# Minibinder substitutions against YncA

The target was the L-amino acid N-acyltransferase YncA from Paraliobacillus ryukyuensis.

Target sequence: MKIREAVLGDHQAIAKVHVDSWRETYRGIVPQTYLNQLSYADRATLWEKIIASDNTVFVAENEAGDIIGFGNGGKERSGDYPNYQGEVYALYLLTDYQQHGIGKKIVKEIASHLKGLQLNGVLIWVLADNPSVGFYQAIGGKKVDEESVDIGGKQLIEAAYGFDQTIFKS

Starting binder: QKDSYTMTDKDKTAFVRDKNGNVVKTVDLSGKYKGDEILKLLTDALKEARGDNDELTHDQRMDVLAVFYLNYGRYL

This is the structural model for those sequences.
Amino acid sequence: MKIREAVLGDHQAIAKVHVDSWRETYRGIVPQTYLNQLSYADRATLWEKIIASDNTVFVAENEAGDIIGFGNGGKERSGDYPNYQGEVYALYLLTDYQQHGIGKKIVKEIASHLKGLQLNGVLIWVLADNPSVGFYQAIGGKKVDEESVDIGGKQLIEAAYGFDQTIFKS
Amino acid sequence: QKDSYTMTDKDKTAFVRDKNGNVVKTVDLSGKYKGDEILKLLTDALKEARGDNDELTHDQRMDVLAVFYLNYGRYL
């Protein structure tokens, strides 16, 4: 298992992980019509543009070189959380590769990258009903906020988990 | 397609340009918008600045969503 920076050309594999993970994770939580409308082609174009925009995306590869997980981050986008200057924007793993410590490794790579940009502390938003929400607490996150969000016409709750910069040094 | 608008994270503003490249409208992004809302605001501003048949292409829509995702919003 290897974590590396994405390059142009990875965008299709990243998009597949993104769409497949959403459909698997949020079945029964996010409206099925919303999940059915997710497009591999649209997501591939989107990730191509994100990678081209100098945002660093990390991918996890299995031994066969298949991309099975990815994540990215940057500056915390709202400006409302002075203790968390960075943010993980995406973290997705195929279900078969969860619970192997890969998610923590991706978050660590993102957090280290953000610290190198002098962005201290990291915020991660997750739907409160995500069956893997315990992962964020298990890797040392503290719940610091909740917000309501509309996804596909359904009101859902997002929770924000904060990580100070010292959590990943150990 | 980039030339019809510019978005900045520092100023939280989209600058909408006419066909000559002149800024003719600004859109305040400091509100808490979702990607669909930003697409609507920019589409409406582009219609006003450039005409009703100057809709965003699929590629332009993806550009807007990529910029918005990186700077403002959590949902694609």
């Amino acid at each position: 298992m290897k974590i590396r920076e994405a390059v142009l050309g990875d965008h299709q594999a990243i998009a597949k992980v993104h769409v497949d993970s959403w459909r698997e994770t949020y079945r029964g939580i996010v409206p099925q019509t919303y999940l059915n409308q997710l497009s591999y082609a649209d997501r591939a174009t989107l990730w191509e543009k994100i990678i081209a925009s100098d945002n660093t995306v990390f991918v996890a590869e299995n031994e066969a070189g298949d991309i099975i997980g990815f994540g990215n981050g940057g500056k915390e986008r709202s400006g409302d959380y002075p203790n968390y200057q960075g943010e993980v924007y995406a973290l997705y793993l195929l279900t078969d590769y969860q619970q192997h410590g890969i998610g923590k490794k991706i978050v660590k790579e993102i957090a280290s990258h953000l610290k190198g940009l002098q962005l201290n502390g990291v915020l991660i938003w997750v739907l409160a009903d995500n069956p893997s929400v315990g992962f964020y607490q298990a890797i040392g996150g503290k719940k610091v906020d909740e917000e309501s969000v509309d996804i596909g016409g359904k009101q859902l709750i997002e929770a924000a988990y904060g990580f100070d910069q010292t959590i990943f040094k150990s | 397609q980039k030339d019809s608008y510019t978005m900045t994270d520092k100023d939280k503003t989209a600058f909408v340009r006419d066909k000559n490249g002149n800024v003719v409208k600004t859109v305040d992004l400091s509100g808490k918008y979702k990607g669909d809302e930003i697409l609507k605001l920019l589409t409406d501003a582009l219609k006003e600045a450039r005409g009703d048949n100057d809709e965003l292409t699929h590629d332009q829509r993806m550009d807007v969503l990529a910029v918005f995702y990186l700077n403002y919003g959590r949902y694609l």

Every structure and every effect on binding described here was computed, not measured.

## Helix 2 and the C-terminal loop

The first mutant, N71Y/G73P, changed the end of the binder's helix 2 and the loop after it (N71->Y/G73->P), and it underperformed the starting design in silico. Y71 rested against target R77, which N71 had only grazed. P73 lay against target Y89 but lacked the backbone hydrogen bond that G73 had made to target R77. Salt bridges from binder K32, K34 and D59 also disappeared. Proline restricts the backbone and may have reshaped the turn out of the helix. The starting design remained the incumbent.

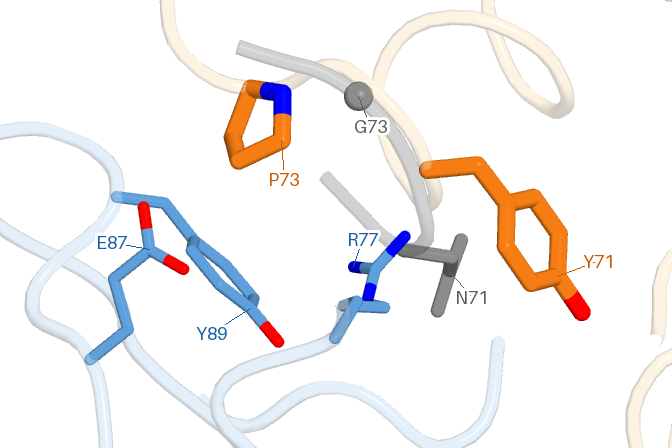
G73->P/N71->Y near target R77, E87 and Y89, with the old binder laid onto the new pose, old side chains in gray, new ones in orange and target residues in blue. The close-ups each come from a single predicted structure, whose polar contacts are dashed; only those that persist from model to model count as bonds in the text.

H58->Y/N71->Y outperformed the incumbent in silico. On helix 2, H58 had hydrogen-bonded to target D42. Y58 kept that bond, added one to target T45 and leaned against T45, presumably helped by the longer reach of tyrosine. Y71 hardly met target R77. Binder A66 gained contact with target K49, while D63 lost its packing there and K32 and K34 lost their salt bridges. The contacts pointed to Y58, although it was not tested alone. Both substitutions were carried forward.

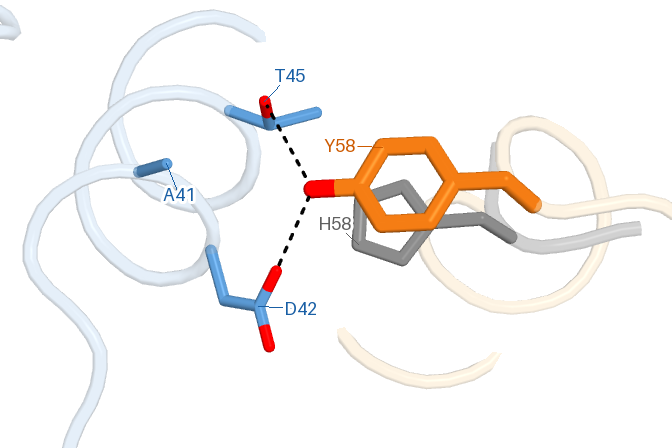
H58->Y beside target A41, D42 and T45.

With M62->Q/A66->E, the binder underperformed by a wide margin in silico. In the incumbent, M62 lay across target D42, T45 and K49, and A66 sat against K49 a helical turn later. The mutant could not be placed reliably on the target. This face of helix 2 probably suited nonpolar side chains better, even with a target lysine nearby to attract a glutamate.

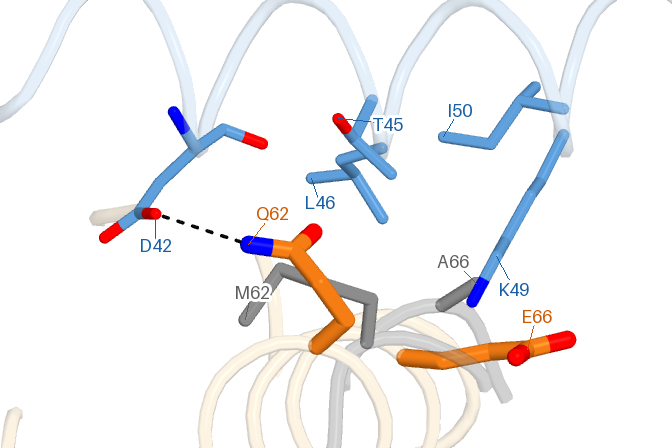
M62->Q/A66->E with target D42, T45, L46, K49 and I50.

Y58->A/Y72->W underperformed the incumbent heavily in silico. Alanine has neither a ring nor a hydroxyl, and A58 kept none of the tyrosine's contacts with target D42 and T45. In the loop, W72 only brushed target R77, as Y72 had, and binder K12 lost its hydrogen bond to the R77 backbone. Removing Y58 was the most visible cause, though the bulky tryptophan may have contributed.

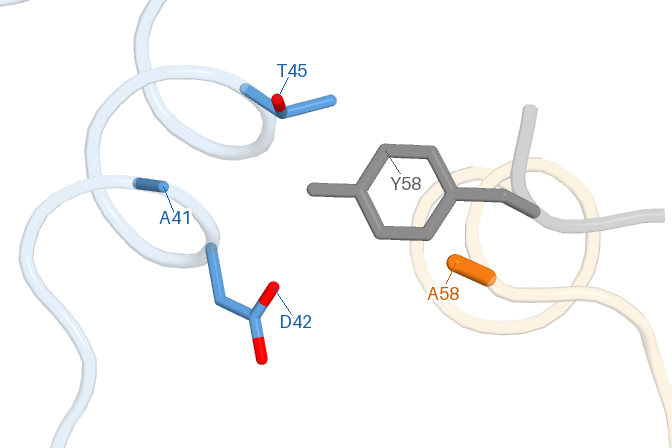
Y58->A next to target A41, D42 and T45.

The mutant Y69->K/Y75->H greatly underperformed in silico. Y69, on helix 2, had nestled against target W47 and I50, with a hydrogen bond to target N72 and a backbone bond to R77. In the loop, Y75 had lain among target W22, V149, I151 and E158, with a backbone bond to Y34. No dependable complex emerged for the mutant. A charged lysine would plausibly fit poorly beside W47 and I50, but its effect could not be separated from that of H75.

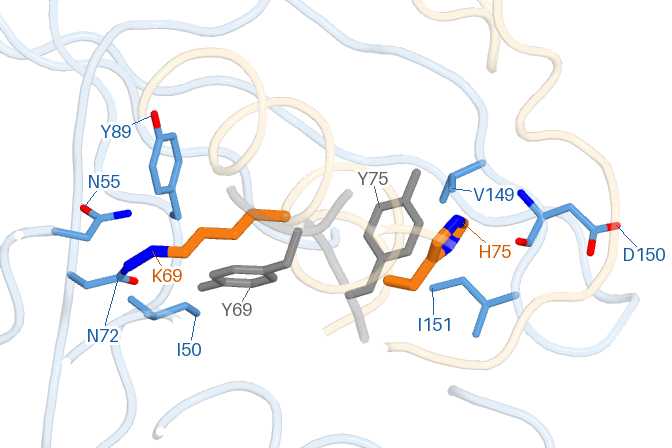
Y69->K/Y75->H with target I50, N72, Y89, V149 and I151.

Y58->Q/D59->E underperformed in silico. E59 preserved the salt bridge that D59 had formed with target K49, whereas Q58 scarcely reached target D42 and T45. Glutamine can form hydrogen bonds, but it is flexible and offers no flat ring to set against T45, which may explain why it did not stand in for tyrosine.

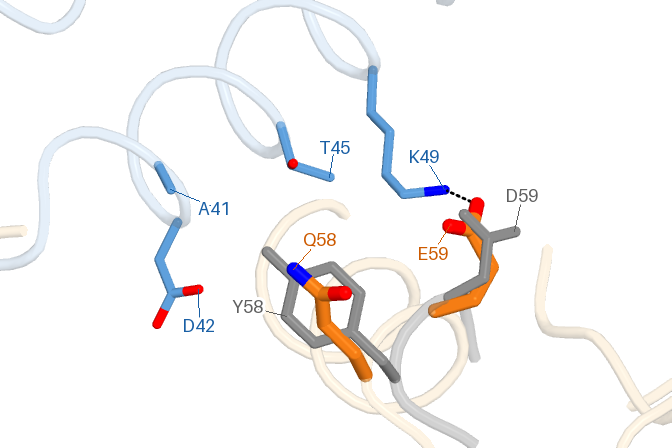
Y58->Q/D59->E alongside target A41, D42, T45 and K49.

## Aromatic positions in the loop, helix 2 and strand 1

In silico, Y72->F/Y75->F outperformed the incumbent. Each substitution removed a hydroxyl from the C-terminal loop. Position 72 stayed at the fringe of target R77, and F75 merely grazed target W22, giving up the broad contacts of Y75. Elsewhere, binder Y58 settled against target D42, D63 against target K49 and R74 against target E158, while K12 lost its bond to the target R77 backbone. Contacts at the substituted positions did not explain the gain, which may have come from a shift in how the binder sat. Both phenylalanines entered the incumbent.

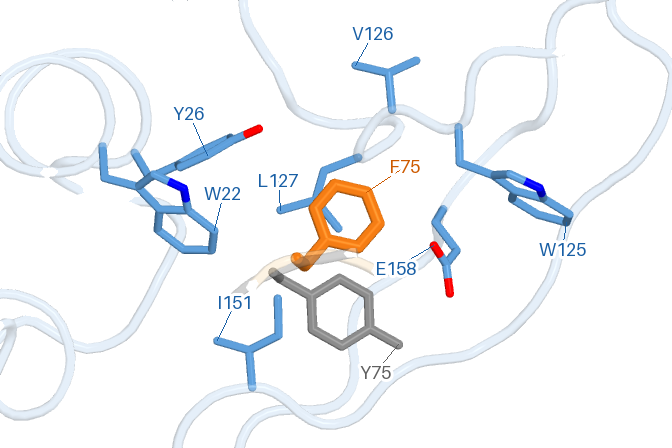
Y75->F among target W22, Y26, W125, L127, I151 and E158.

Y69->H/F75->Y underperformed that new incumbent in silico. Y69 had shown only its backbone bond to target R77 in the incumbent's model. H69 kept it, touched target W47, I50 and Y89, and hydrogen-bonded to N72. The restored Y75 skimmed target Y34 and R43 instead of W22. Binder L70 exchanged its contact with target I50 for a backbone bond to Y89. Since the histidine appeared well engaged, the contacts gave no clear reason for the decline.

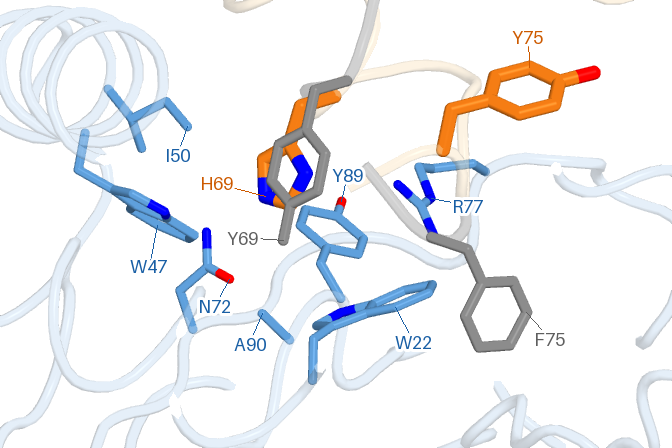
F75->Y/Y69->H with target W22, W47, I50, N72, R77 and Y89.

The triple mutant D9->Y/M62->Y/F72->K outperformed the incumbent in silico. On strand 1, Y9 made a backbone hydrogen bond to target S53, which D9 had hardly touched, and the neighboring T8 also came against S53. Y62 covered the same target residues as M62, namely D42, T45, L46 and K49, perhaps more snugly with its broad ring. K72 stayed peripheral to target R77. Binder A66 gained contact with target I50, L70 moved from target I50 to Y89, and Y58 lost its packing against target D42. No single substitution could be credited, and all three were carried forward.

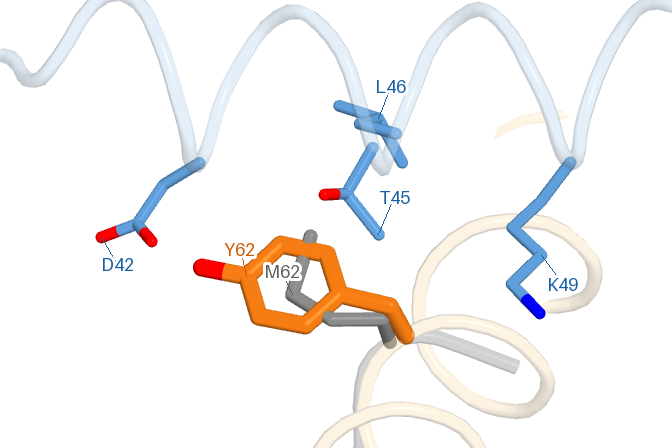
M62->Y against target D42, T45, L46 and K49.

## The loop around G73 and R74

A66->W/R74->K/L76->F underperformed severely in silico. Binder A66 had fitted against target K49 and I50. R74 had lain on target W125 and E158, with salt bridges to E147 and E158. L76 had contacted target L127 and E158 and made backbone bonds to Y26 and Y92. The mutant's placement was too uncertain to interpret. Tryptophan may have been too large for position 66, and lysine, though still positive, lacks the flat, branched tip that lets arginine both stack and pair with acids.

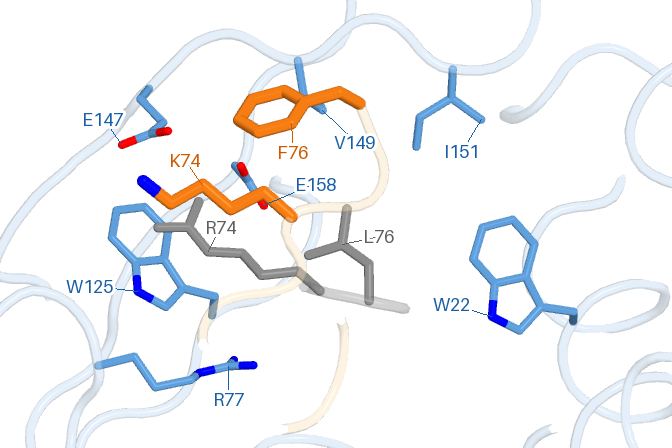
L76->F/R74->K near target W22, W125, E147 and E158, with the mutant laid onto the earlier design's pose.

D59->F/Y69->V/R74->Q underperformed the incumbent by a long way in silico. F59 touched target T45 but gave up the salt bridge to K49. V69 retained the backbone bond to target R77 and lost the tyrosine's contacts with W47, I50, Y89 and N72. Neutral Q74 made no salt bridges and only skirted target V149 and E158, and binder T8 came away from target S53. The loss of charge pairing and aromatic packing together probably accounted for the drop.

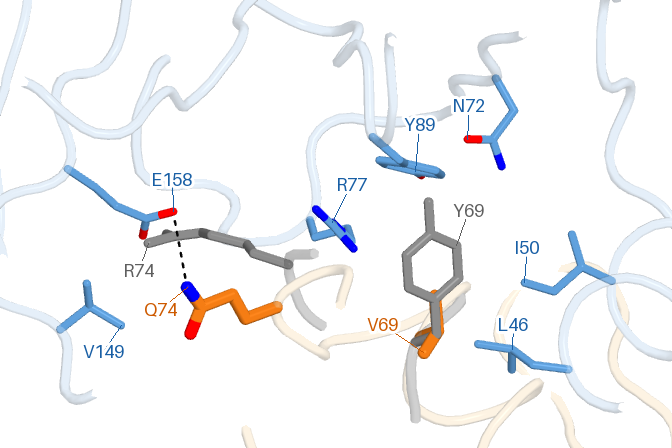
Y69->V/R74->Q with target I50, N72, R77, Y89, V149 and E158.

Carrying D59->I/G73->F, the binder underperformed in silico. Isoleucine could not replace the aspartate's salt bridge and made little contact with target K49. F73 kept the backbone bond to target R77, but its ring found no partner. Binder T8 and Y9 lost their hold on target S53, and A66 separated from target I50. The added hydrophobic bulk seemed to bring nothing in return for these losses.

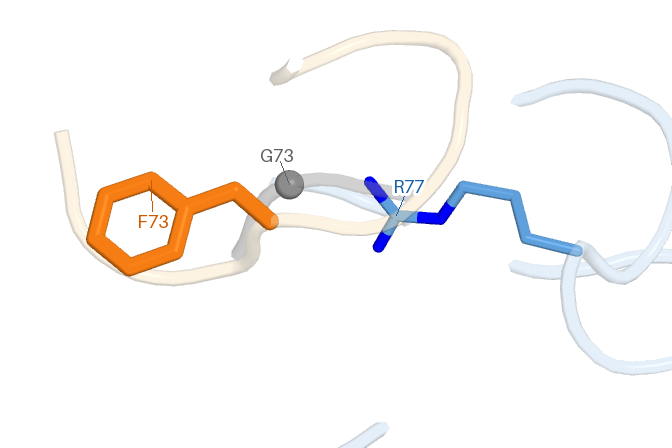
G73->F beside target R77.

The pair Y9->F/R74->V underperformed in silico. F9 maintained the backbone bond to target S53, which did not need the tyrosine hydroxyl. V74 had no lasting contact with the target, where R74 had engaged W125, E147 and E158. Binder K12 also ended up near target K75, a charge of the same sign. Losing the arginine was the likelier cause, as a short nonpolar side chain is a poor match for an acidic patch.

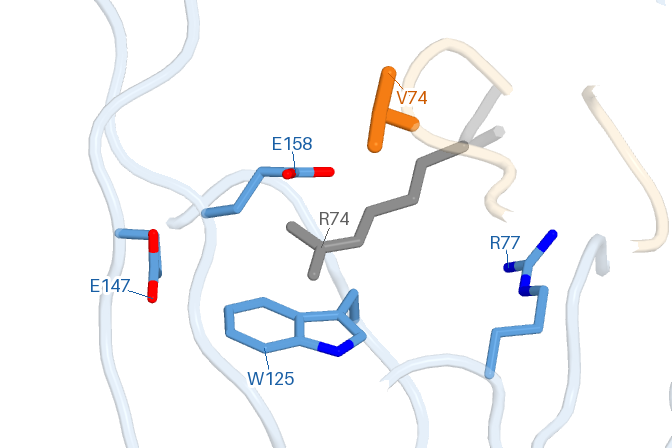
R74->V with target R77, W125, E147 and E158.

In silico, Y69->S/G73->Q markedly underperformed the incumbent. No trustworthy arrangement of the two proteins was found. Serine is much too small to span target W47, I50 and Y89 and bond to N72 as Y69 had, so it probably left that site unfilled. Glutamine may also have hindered the turn in which G73 had bonded to target R77.

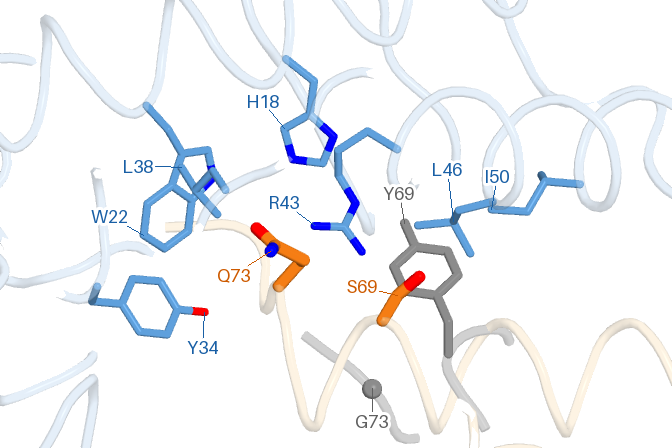
Y69->S/G73->Q shown with target H18, W22, Y34, R43, L46 and I50.

K72->W/G73->T underperformed sharply in silico. W72 remained as marginal to target R77 as K72 had been, and T73 preserved the backbone bond to it. The only loss was the packing of binder R74 against target E158, so the contacts hardly explained the size of the effect. Branched threonine might have strained a turn that suited glycine, although the earlier mutant with W72 had also fared very poorly.

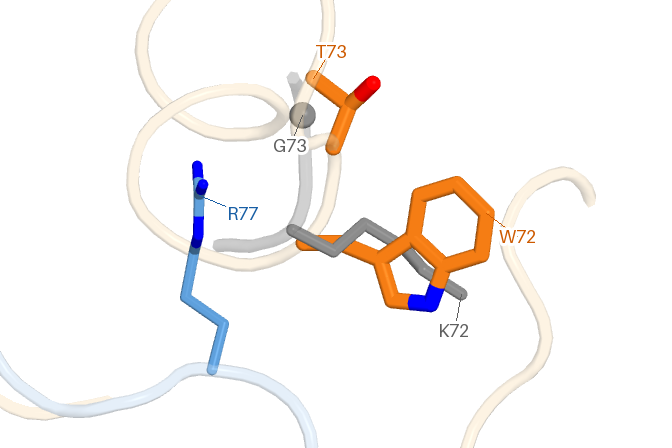
G73->T/K72->W next to target R77.

## The helix 2 face opposite target K49 and I50

The mutant A66->I/Y69->H strongly underperformed in silico, and its position on the target could not be established. Binder A66 had sat against target K49 and I50, with Y69 adjoining it on target W47, I50 and Y89. H69 had been accommodated in an earlier mutant with a milder decline, which suggested crowding by I66, though other positions also differed between the two.

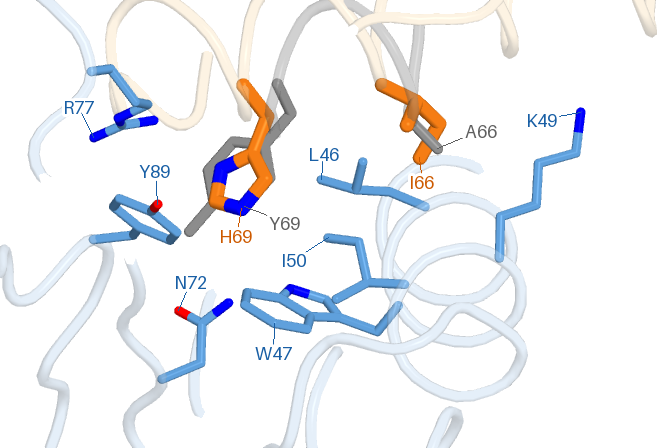
Y69->H/A66->I among target W47, K49, I50, N72, R77 and Y89.

Y9->H/A66->W underperformed by a large margin in silico. Without a credible model of the complex, the fate of the backbone bond from position 9 to target S53 was unknown. That bond had survived with phenylalanine, whereas both mutants containing W66 failed to settle on the target. A large ring probably did not fit where alanine had met target K49 and I50.

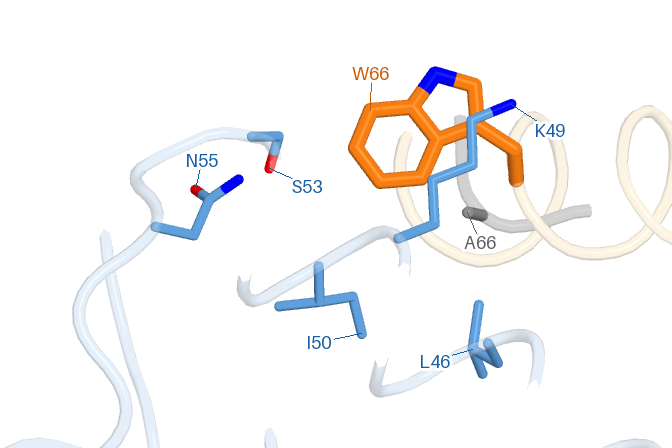
A66->W facing target L46, K49, I50, S53 and N55.

With Y58->K/A66->K/R74->I, the design drastically underperformed the incumbent in silico. The binder sat in a different orientation. K58 lay against target S53 and D54, away from the tyrosine's partners D42 and T45. K66 made no consistent contact in place of the alanine's with target K49 and I50, and I74 met target D42 and R43 instead of W125, E147 and E158. Changing these anchors together apparently removed too much support for the earlier arrangement.

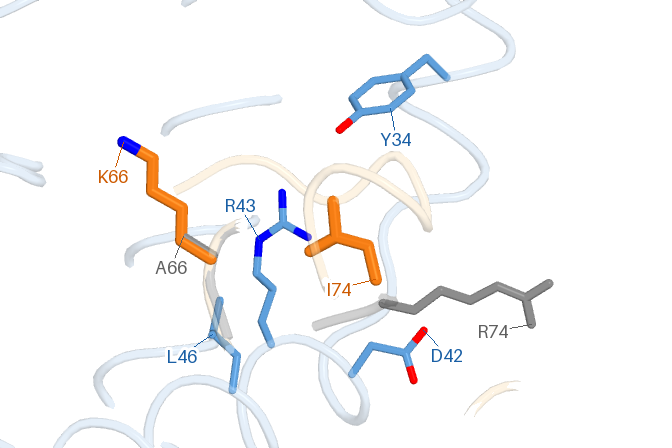
R74->I/A66->K near target Y34, D42, R43 and L46, with the old binder laid onto the new pose.

## The whole interface

The best design was the incumbent established by D9->Y/M62->Y/F72->K. It differed from the start by D9->Y/H58->Y/M62->Y/N71->Y/Y72->K/Y75->F and far outperformed it in silico, with a confidently predicted interface.

Final binder: QKDSYTMTYKDKTAFVRDKNGNVVKTVDLSGKYKGDEILKLLTDALKEARGDNDELTYDQRYDVLAVFYLYKGRFL

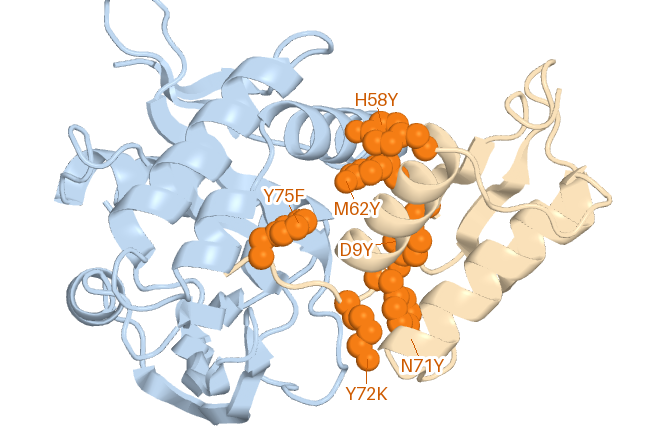
The final complex, with the target in pale blue, the binder in pale orange and side chains that differ from the start as orange spheres.

The predictions favored a binder whose helix 2 followed the target helix from D42 to I50. They preferred tyrosine at position 58, hydrogen-bonding to target D42 and T45, and a large, mostly nonpolar side chain at 62, where the best design had tyrosine. Acidic residues at 59 and 63 paired with target K49, and a small alanine at 66 fitted against K49 and I50. Tyrosine at 69 spanned target W47, I50 and Y89 and bonded to N72. Leucines completed this face, with L65 on target L46 and L70 on target N55 and Y89.

In the loop, the models favored glycine at 73, with its backbone bond to target R77, and arginine at 74 for target W125, E147 and E158. In the final model, the hydrophobic F75 rested on target H18 and L76 on target L127 and E158, and both made backbone hydrogen bonds. Binder T8 and Y9 added an edge contact at target S53, and K32 paired with target D80. Positions 71 and 72 contributed little direct contact.

The predictions disfavored bulky or charged residues at 66, replacing the tyrosines at 58 and 69, adding a side chain at 73, and removing the charge at 59 or 74. Every mutant combined substitutions, so these preferences were inferred from patterns across mutants and describe predicted binding only.